Mutating an antibody Fv against a bacterial DUF2493 domain-containing protein

Target, the DUF2493 domain-containing protein: MRVAIVGSRDRKDREAVAAAVRALPSGTVVVSGGCDGPDIWAAETARECGLEVVEHLPDLTGCRRRHEYTEAYYARNRVVAADCDQMIAFVNQARKGGTEYTIKQALKAGKPVQIM

Starting Fv, numbered sequentially along each chain: VH: QVQLVQSGAEVKKPGASVKVSCKASGYTFTSYLMHWVRQAPGQGLEWMGTIVVLNGKANYAQKFQGRVSMTRDTSTSTVYMELSSLRYEDTAVYYCARGPDISEDSSEYDDANFPVYWGQGTLVTVSS VL: QSVLTQPASVSGSPGQSITISCTGTSSDGERLDYVSWYQQHPGKAPKLMIYETSKRPSGVSSRFSGSKSGNTASLTISGLQAEDEADYYCFSDTSPHNAVFGGGTKLTVL

Backbone model:
């Protein structure tokens, strides 16, 4: 089973992310976007638990302008949502930003999303 | 507050290599680019290259292609620039400089590839 | 490969306005796009004064302004003061994989 762990860089509760990862069944593959915050904390904890981690990073080659960076990040978020069977999302209070885009992509694909 | 703290001055012989570090604090490390810029004594600023901190991929100025390597360690929030086959003309102050926020959550900047905050500089002297 | 050309020096008296030019030249006809400007006092790291051609970061005096016409960007300093005496550099990423500083301009306040 492939579980995506995504979240806002505004989150500071590292232990909540670690607890969510420790609760995953053995043999789970953790899918991550590689950013600071929940993504990295999840990857670190998953490796400590002996789980496989797959990171999807945006291709920022040749980007110069804001809209090019934004599309590269959104393209990466679409890959994360597509590569998982289910998602655990650590959202910010405002419910804004790239995490919300990723949740939307997973939900459109019929994948269960747990909001944290 | 944003801080970029670079490693100390180095004296190297021609043909050696130098690796300068730049430790970042006070911001989300992976959301920014890091530029490296040098300045020889009495000379102007020279762009050497830029690393995308998130994925570790770098673009180098043509002049330095093949001699420069830019890397980062996300666990220590540190960026490195290594220059090999040193020559006397590589004597310079080497700066790291962080760009603007490039993450999908930022909307402030349309241009994303310019230096914003600068480290204190690292003098590298190439001398026999 | 693109080059940004600046005058080697400019001078002015206190209270005057001065302008420092930055002209782009490209072997492939590429136009000058966004330009940023940096001030550097002796022994100090550069400081960002203007970004995106004409925008001023927080904390930079409104005496500094930027503009562009064709392939020439300009930094204008009004109400010239003694502390404005420094080196000034323009910067642009002239293509997706290339960036360059101008050669620098020494401003002397007489």
């Amino acid at each position: 089973m492939r579980v995506a762990i995504v979240g806002s860089r505004d989150r500071k509760d590292r232990e909540a992310v670690a607890a969510a990862v420790r609760a995953l069944p053995s043999g789970t593959v953790v899918v991550s976007g590689g950013c600071d915050g929940p993504d990295i904390w999840a990857a670190e904890t998953a490796r400590e638990c002996g789980l496989e981690v797959v990171e999807h990073l945006p291709d920022l080659t040749g980007c110069r302008r804001r809209h090019e960076y934004t599309e590269a990040y959104y393209a990466r978020n679409r890959v994360v949502a597509a590569d998982c069977d289910q998602m655990i999302a650590f959202v910010n209070q405002a419910r804004k930003g790239g995490t919300e885009y990723t949740i939307k992509q997973a939900l459109k694909a019929g994948k269960p999303v747990q909001i944290m | 507050q944003v801080q970029l703290v670079q490693s100390g001055a180095e004296v190297k012989k021609p043909g050696a290599s130098v690796k300068v570090s730049c430790k970042a604090s006070g911001y989300t490390f992976t959301s920014y680019l890091m530029h490296w810029v040098r300045q020889a004594p009495g000379q102007g600023l020279e762009w050497m290259g830029t690393i995308v901190v998130l994925n570790g991929k770098a673009n180098y100025a043509q002049k330095f292609q093949g001699r420069v390597s830019m890397t980062r360690d996300t666990s220590t929030s540190t960026v490195y620039m290594e220059l090999s086959s040193l020559r006397y003309e590589d004597t310079a102050v080497y700066y790291c400089a962080r760009g603007p926020d490039i993450s999908e959550d930022s909307s402030e900047y349309d241009d994303a590839n310019f230096p914003v905050y600068w480290g204190q500089g690292t003098l590298v002297t190439v001398s026999s | 490969q693109s080059v940004l050309t600046q005058p080697a020096s400019v001078s002015g008296s206190p209270g005057q306005s001065i302008t420092i030019s930055c002209t782009g030249t490209s072997s492939d006809g590429e136009r000058l796009d966004y330009v940023s400007w940096y001030q550097q006092h002796p022994g100090k790291a550069p400081k960002l004064m203007i970004y995106e051609t004409s925008k001023r970061p927080s904390g930079v005096s409104s005496r500094f302004s930027g503009s562009k016409s064709g392939n020439t960007a300009s930094l204008t300093i009004s109400g010239l003061q003694a502390e404005d005496e420094a080196d000034y550099y323009c910067f642009s990423d002239t293509s997706p994989h290339n960036a360059v500083f101008g050669g620098g301009t020494k401003l002397t306040v007489l």

All structures and effects on binding described here are computed, and none has been tested experimentally.

1. Problem: The starting Fv is the first template, meaning the best design so far. What does VH Leu54His, in CDR-H2, do to it?

Solution: Predicted affinity decreases. Leucine packs against target Cys35, Leu57, Pro58 and Tyr73, whereas histidine keeps only Leu57 and Pro58, so the polar ring probably fits this patch less well. The backbone hydrogen bonds from VH Phe29 and Thr30 to target Asp36 also disappear.

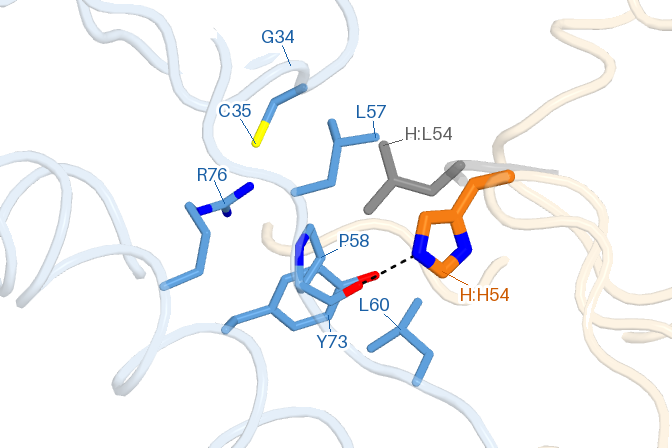
VH Leu54His near target Cys35, Leu57, Pro58 and Tyr73, with the old side chain gray, the new one orange and target residues blue. The close-ups each come from a single predicted structure, whose polar contacts are dashed; the text follows the consensus of the predictions, so the two can differ.

2. Problem: How does lysine fare at the same position, in VH Leu54Lys?

Solution: Computed binding is about unchanged, and the template stays. Lysine gives up leucine's packing but forms a salt bridge with target Asp36 and a hydrogen bond to the backbone of target Gly34. These polar contacts may repay the lost hydrophobic ones.

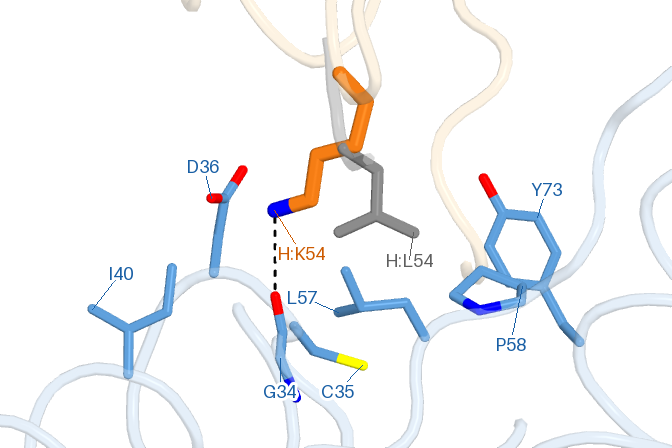
VH Leu54Lys with target Gly34, Asp36, Leu57 and Pro58.

3. Problem: What happens when VH Leu54Glu is combined with VH Ser103Trp in CDR-H3?

Solution: The variant comes out far behind in the prediction, with no reliable binding geometry. In the template, Ser103 hydrogen-bonds to target Arg9 and, through its backbone, to Arg66. Tryptophan might crowd that spot, and glutamate might be repelled by target Asp36, but neither mutation can be blamed individually.

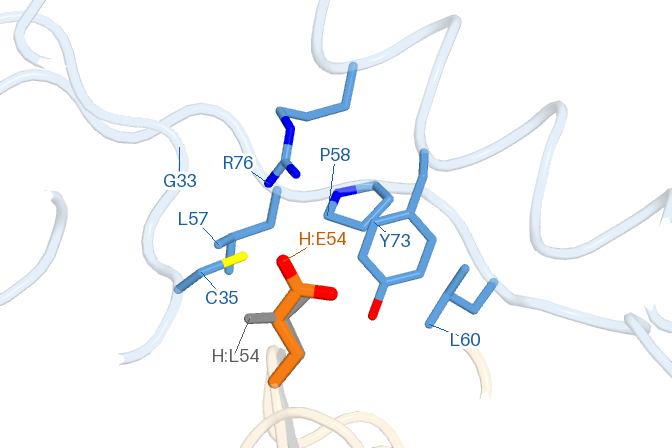
VH Leu54Glu laid onto the template's pose, near target Cys35, Leu57, Pro58 and Tyr73.

4. Problem: What is the effect of VH Asn113Pro, late in CDR-H3?

Solution: Predicted affinity decreases sharply, and the complex cannot be modeled with confidence. Asparagine hydrogen-bonds to target Tyr69 and the backbone of target Cys63. Proline's side chain can do neither, and its ring may also distort the loop.

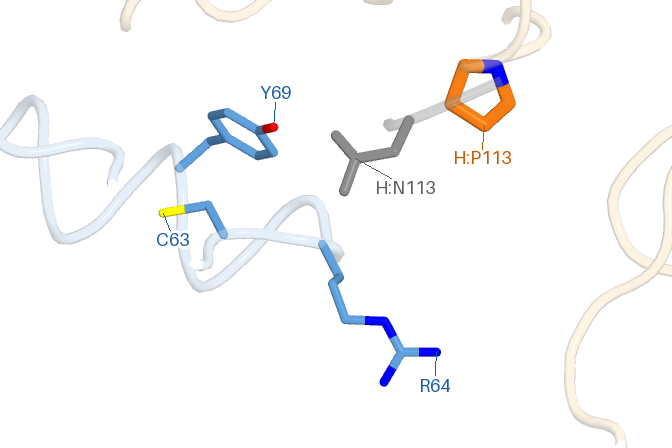
VH Asn113Pro placed on the template's pose, beside target Cys63, Arg64 and Tyr69.

5. Problem: VL Asp93Glu lengthens an acidic side chain in CDR-L3. How does the variant compare?

Solution: It is expected to be a weaker binder. Aspartate holds target Arg64 through a salt bridge and a backbone hydrogen bond, and glutamate retains only the latter. Farther away, VH Leu54 loses its packing against target Cys35 and Leu57. The extra length may disturb how the Fv sits.

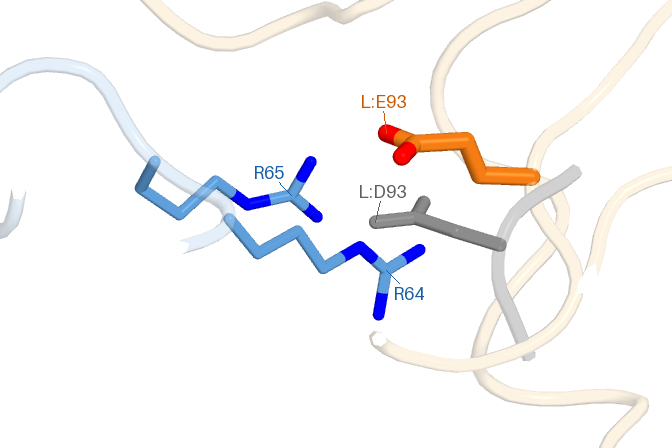
VL Asp93Glu beside target Arg64 and Arg65.

6. Problem: What follows from VH Glu104Pro, within CDR-H3?

Solution: The predicted effect is roughly neutral, so the mutation is not kept. Proline loses glutamate's salt bridge to target Arg76, hydrogen bond to Asn77 and contact with Gly98, but still rests against Tyr73 and Tyr74. A new backbone hydrogen bond from VH Tyr109 to target Arg66 may compensate.

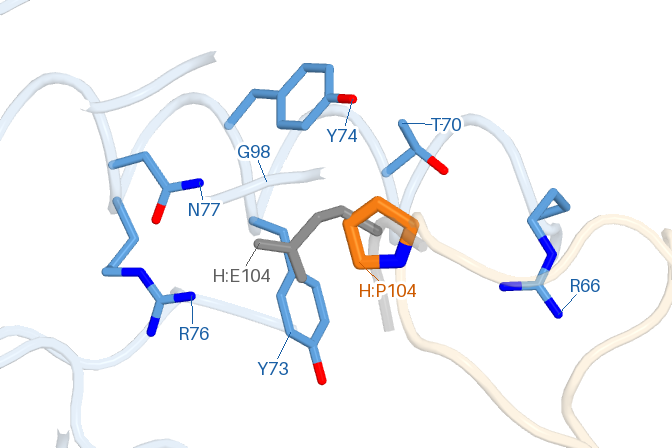
VH Glu104Pro with target Tyr73, Tyr74, Arg76 and Asn77.

7. Problem: VH Ala112Asp adds a negative charge to CDR-H3. Which way does the prediction move?

Solution: Computed binding goes down. Aspartate gains a salt bridge to target Arg66 and still packs on Tyr69, but alanine's backbone-to-backbone hydrogen bond with target Arg64 is gone. Neighboring VH Asn113 also releases the backbone of target Cys63. Close backbone pairing seems to matter more here than an added charge.

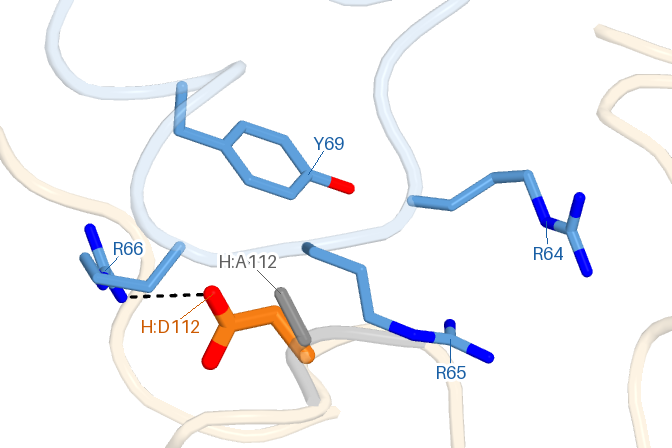
VH Ala112Asp among target Arg64, Arg65, Arg66 and Tyr69.

8. Problem: How does a large aromatic side chain perform in VH Glu104Trp?

Solution: The variant comes out behind in the prediction. Tryptophan spreads over target Thr70, Tyr73, Tyr74, Gly97 and Gly98, giving up the bonds to Arg76 and Asn77. Proline loses those too without a net penalty, so bulk is the likelier cause. It may shift the Fv, since CDR-H1 loses contacts with target Arg9 and Asp36.

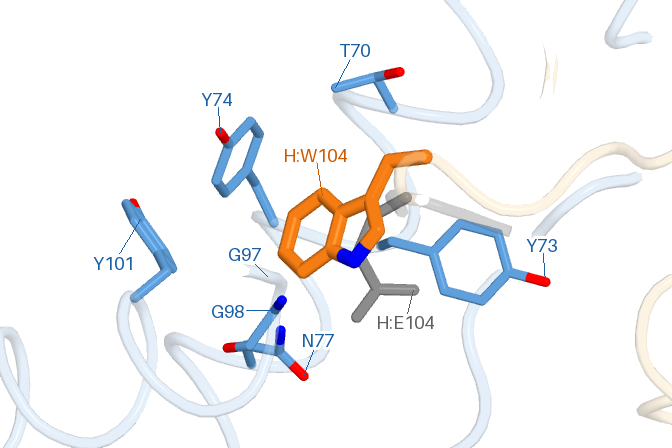
VH Glu104Trp with target Thr70, Tyr73, Tyr74, Gly97 and Gly98.

9. Problem: What does removing a CDR-H3 charge with VH Asp105Ser do?

Solution: Predicted affinity stays about level, and the template stands. Aspartate hydrogen-bonds to the backbone of target Gly98, while serine bonds to target Arg9 instead. Although VH Thr30 loses its hydrogen bonds with target Asp36, either small polar residue appears acceptable at this position.

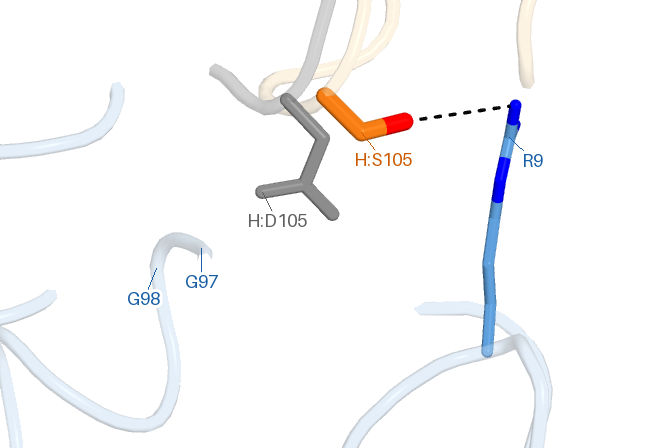
VH Asp105Ser near target Arg9, Gly97 and Gly98.

10. Problem: What results from pairing VH Asn113Glu with VL Asn98Tyr in CDR-L3?

Solution: The predicted effect is strongly negative, and no dependable pose emerges. VL Asn98 has no consistent target contact in the template, whereas VH Asn113 bonds to target Cys63 and Tyr69. Given the proline result, losing Asn113 is a plausible cause, but the tyrosine could also contribute.

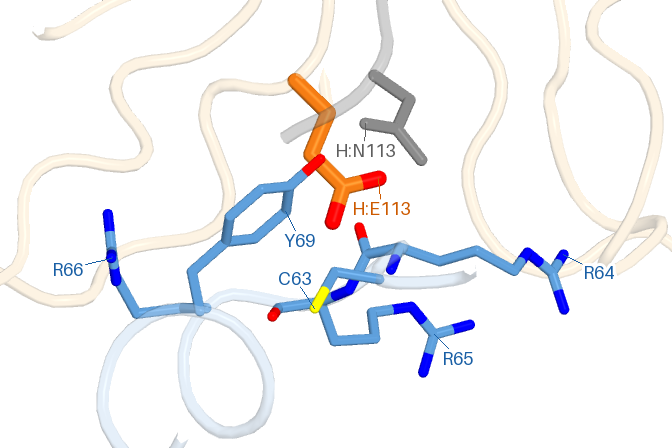
VH Asn113Glu overlaid on the template's pose, near target Cys63, Arg64 and Tyr69.

11. Problem: How do VH Leu33Asn in CDR-H1 and VH Val52Ile in CDR-H2 perform together?

Solution: Predicted affinity increases, and this variant becomes the template. Leu33 only grazes target Tyr69, whereas asparagine hydrogen-bonds to it. Isoleucine extends valine's packing on target Leu60 to Thr61. CDR-H3 also gains backbone hydrogen bonds to target Tyr73 and Arg66, while CDR-H1 loses some to Asp36. Both mutations look well matched to their surroundings, but their contributions cannot be separated.

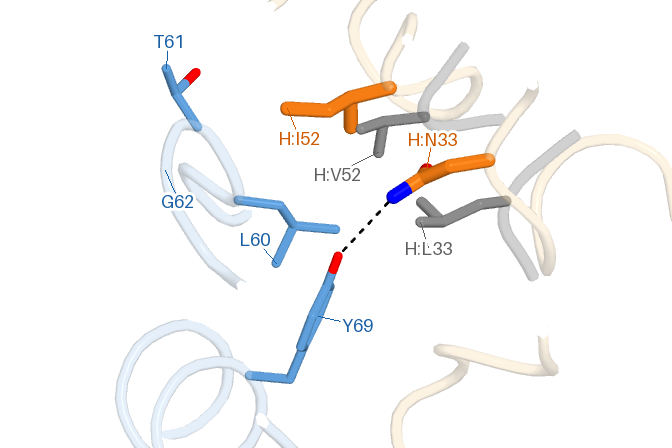
VH Val52Ile and Leu33Asn with target Leu60, Thr61 and Tyr69.

12. Problem: On this template, what does VL Ser95Gly in CDR-L3 change?

Solution: Computed binding hardly moves, so serine stays. Both residues merely brush target Arg64. VL Pro96 loses its packing on that arginine while VH Asp101 gains a salt bridge to target Arg9. The serine side chain seems to contribute little.

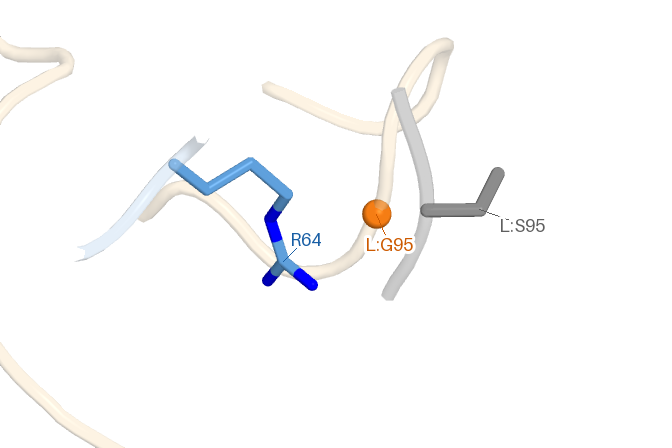
VL Ser95Gly beside target Arg64.

13. Problem: VH Asp111Asn replaces an acid in CDR-H3 with its neutral amide. What is the outcome?

Solution: The variant is expected to be a stronger binder and becomes the template. Aspartate's salt bridge with target Arg65 gives way to packing by asparagine, and VL Asp93 also loses a bridge to Arg65. However, new bridges join VH Asp110 to target Arg65, VL Asp33 to target Arg64, and VH Asp101 to target Arg9. Thinning a crowded cluster of acids may let the others pair more favorably.

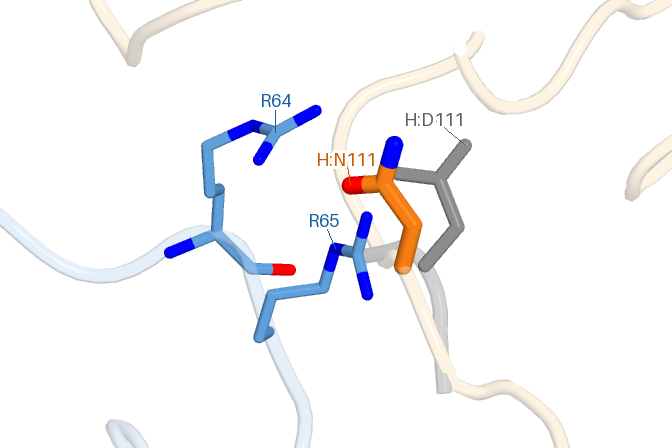
VH Asp111Asn with target Arg64 and Arg65.

14. Problem: What happens when VH Ser103Gly removes a side chain from CDR-H3?

Solution: Computed binding goes up, and the mutation joins the template. Serine's hydrogen bond to target Arg9 is lost, and glycine makes only slight contact with Arg9 and Tyr73. The backbone of VH Glu104 now bonds to Arg9 instead. VH Asp110 switches its salt bridge from target Arg65 to Arg66, and VL Asp33 releases target Arg64. Glycine's small size and flexibility may let the loop settle more comfortably.

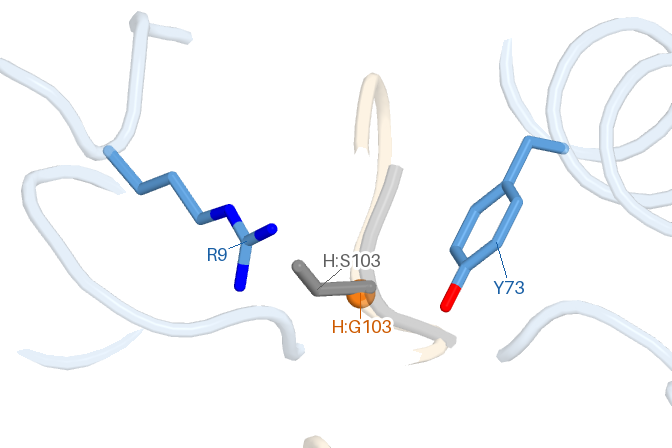
VH Ser103Gly near target Arg9 and Tyr73.

15. Problem: How does VL Asp93Glu fare on the updated template?

Solution: Predicted affinity decreases again. This time glutamate keeps both the salt bridge and the backbone hydrogen bond to target Arg64 and adds packing, so local contacts do not explain the result. Despite some gains elsewhere, VH Asn33, Glu104 and Asp110 lose bonds to target Tyr69, Tyr73 and Arg66, respectively. As before, the longer side chain may unsettle the wider interface.

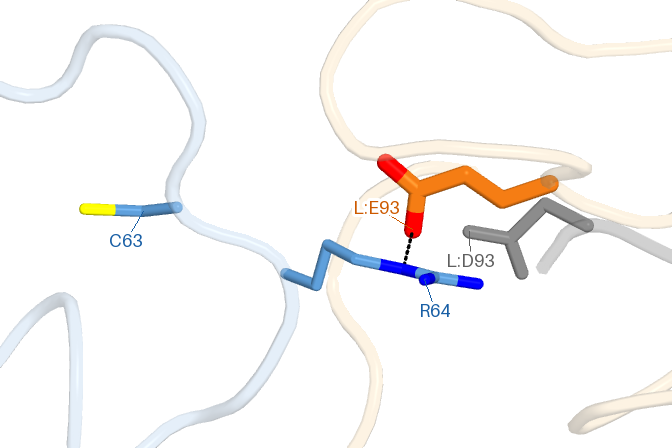
VL Asp93Glu beside target Cys63 and Arg64.

The best design is variant 14, which carries VH Leu33Asn, Val52Ile, Ser103Gly and Asp111Asn. It comes out far ahead of the starting Fv in the prediction, with a confidently modeled interface.

Final Fv: VH: QVQLVQSGAEVKKPGASVKVSCKASGYTFTSYNMHWVRQAPGQGLEWMGTIIVLNGKANYAQKFQGRVSMTRDTSTSTVYMELSSLRYEDTAVYYCARGPDIGEDSSEYDNANFPVYWGQGTLVTVSS VL: QSVLTQPASVSGSPGQSITISCTGTSSDGERLDYVSWYQQHPGKAPKLMIYETSKRPSGVSSRFSGSKSGNTASLTISGLQAEDEADYYCFSDTSPHNAVFGGGTKLTVL

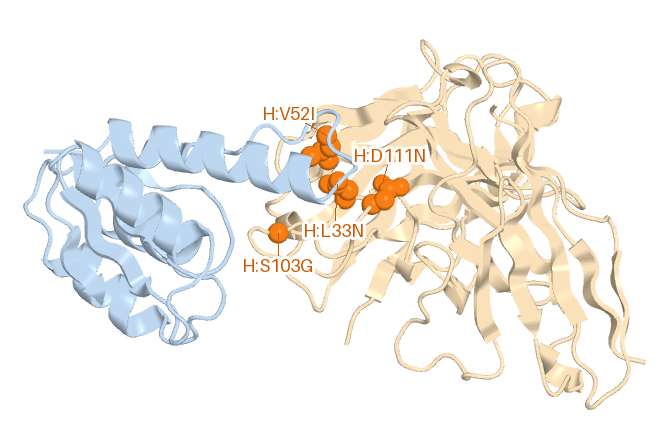
The final complex, with the target pale blue, the Fv pale orange and side chains that differ from the start as orange spheres.

The predictions favor a binder that meets the target's arginines with well-placed acids. VH Asp101, Glu104 and Asp110 pair with target Arg9, Arg76 and Arg66, although Glu104 is replaceable by proline. VL Asp33 and Asp93 pair with target Arg65 and Arg64. More negative charge is not automatically favored: neutral asparagine is preferred at VH 111, and alanine at VH 112, where the backbone pairs with target Arg64.

Around the target's Leu57 to Thr61 loop, the favored design uses aliphatic side chains, VH Ile52 and Leu54, with lysine a comparable alternative at 54. Along the target helix bearing Tyr69 and Tyr73, it uses a hydrogen bond from VH Asn33, packing from VH Ile102 and Tyr109, and a minimal glycine at VH 103. VH Asn113 is best retained, since both variants that replace it fare poorly, even though its original hydrogen bonds are not evident in the final model.

The predictions argue against histidine at VH 54, tryptophan at VH 104, aspartate at VH 112, proline at VH 113 and glutamate at VL 93.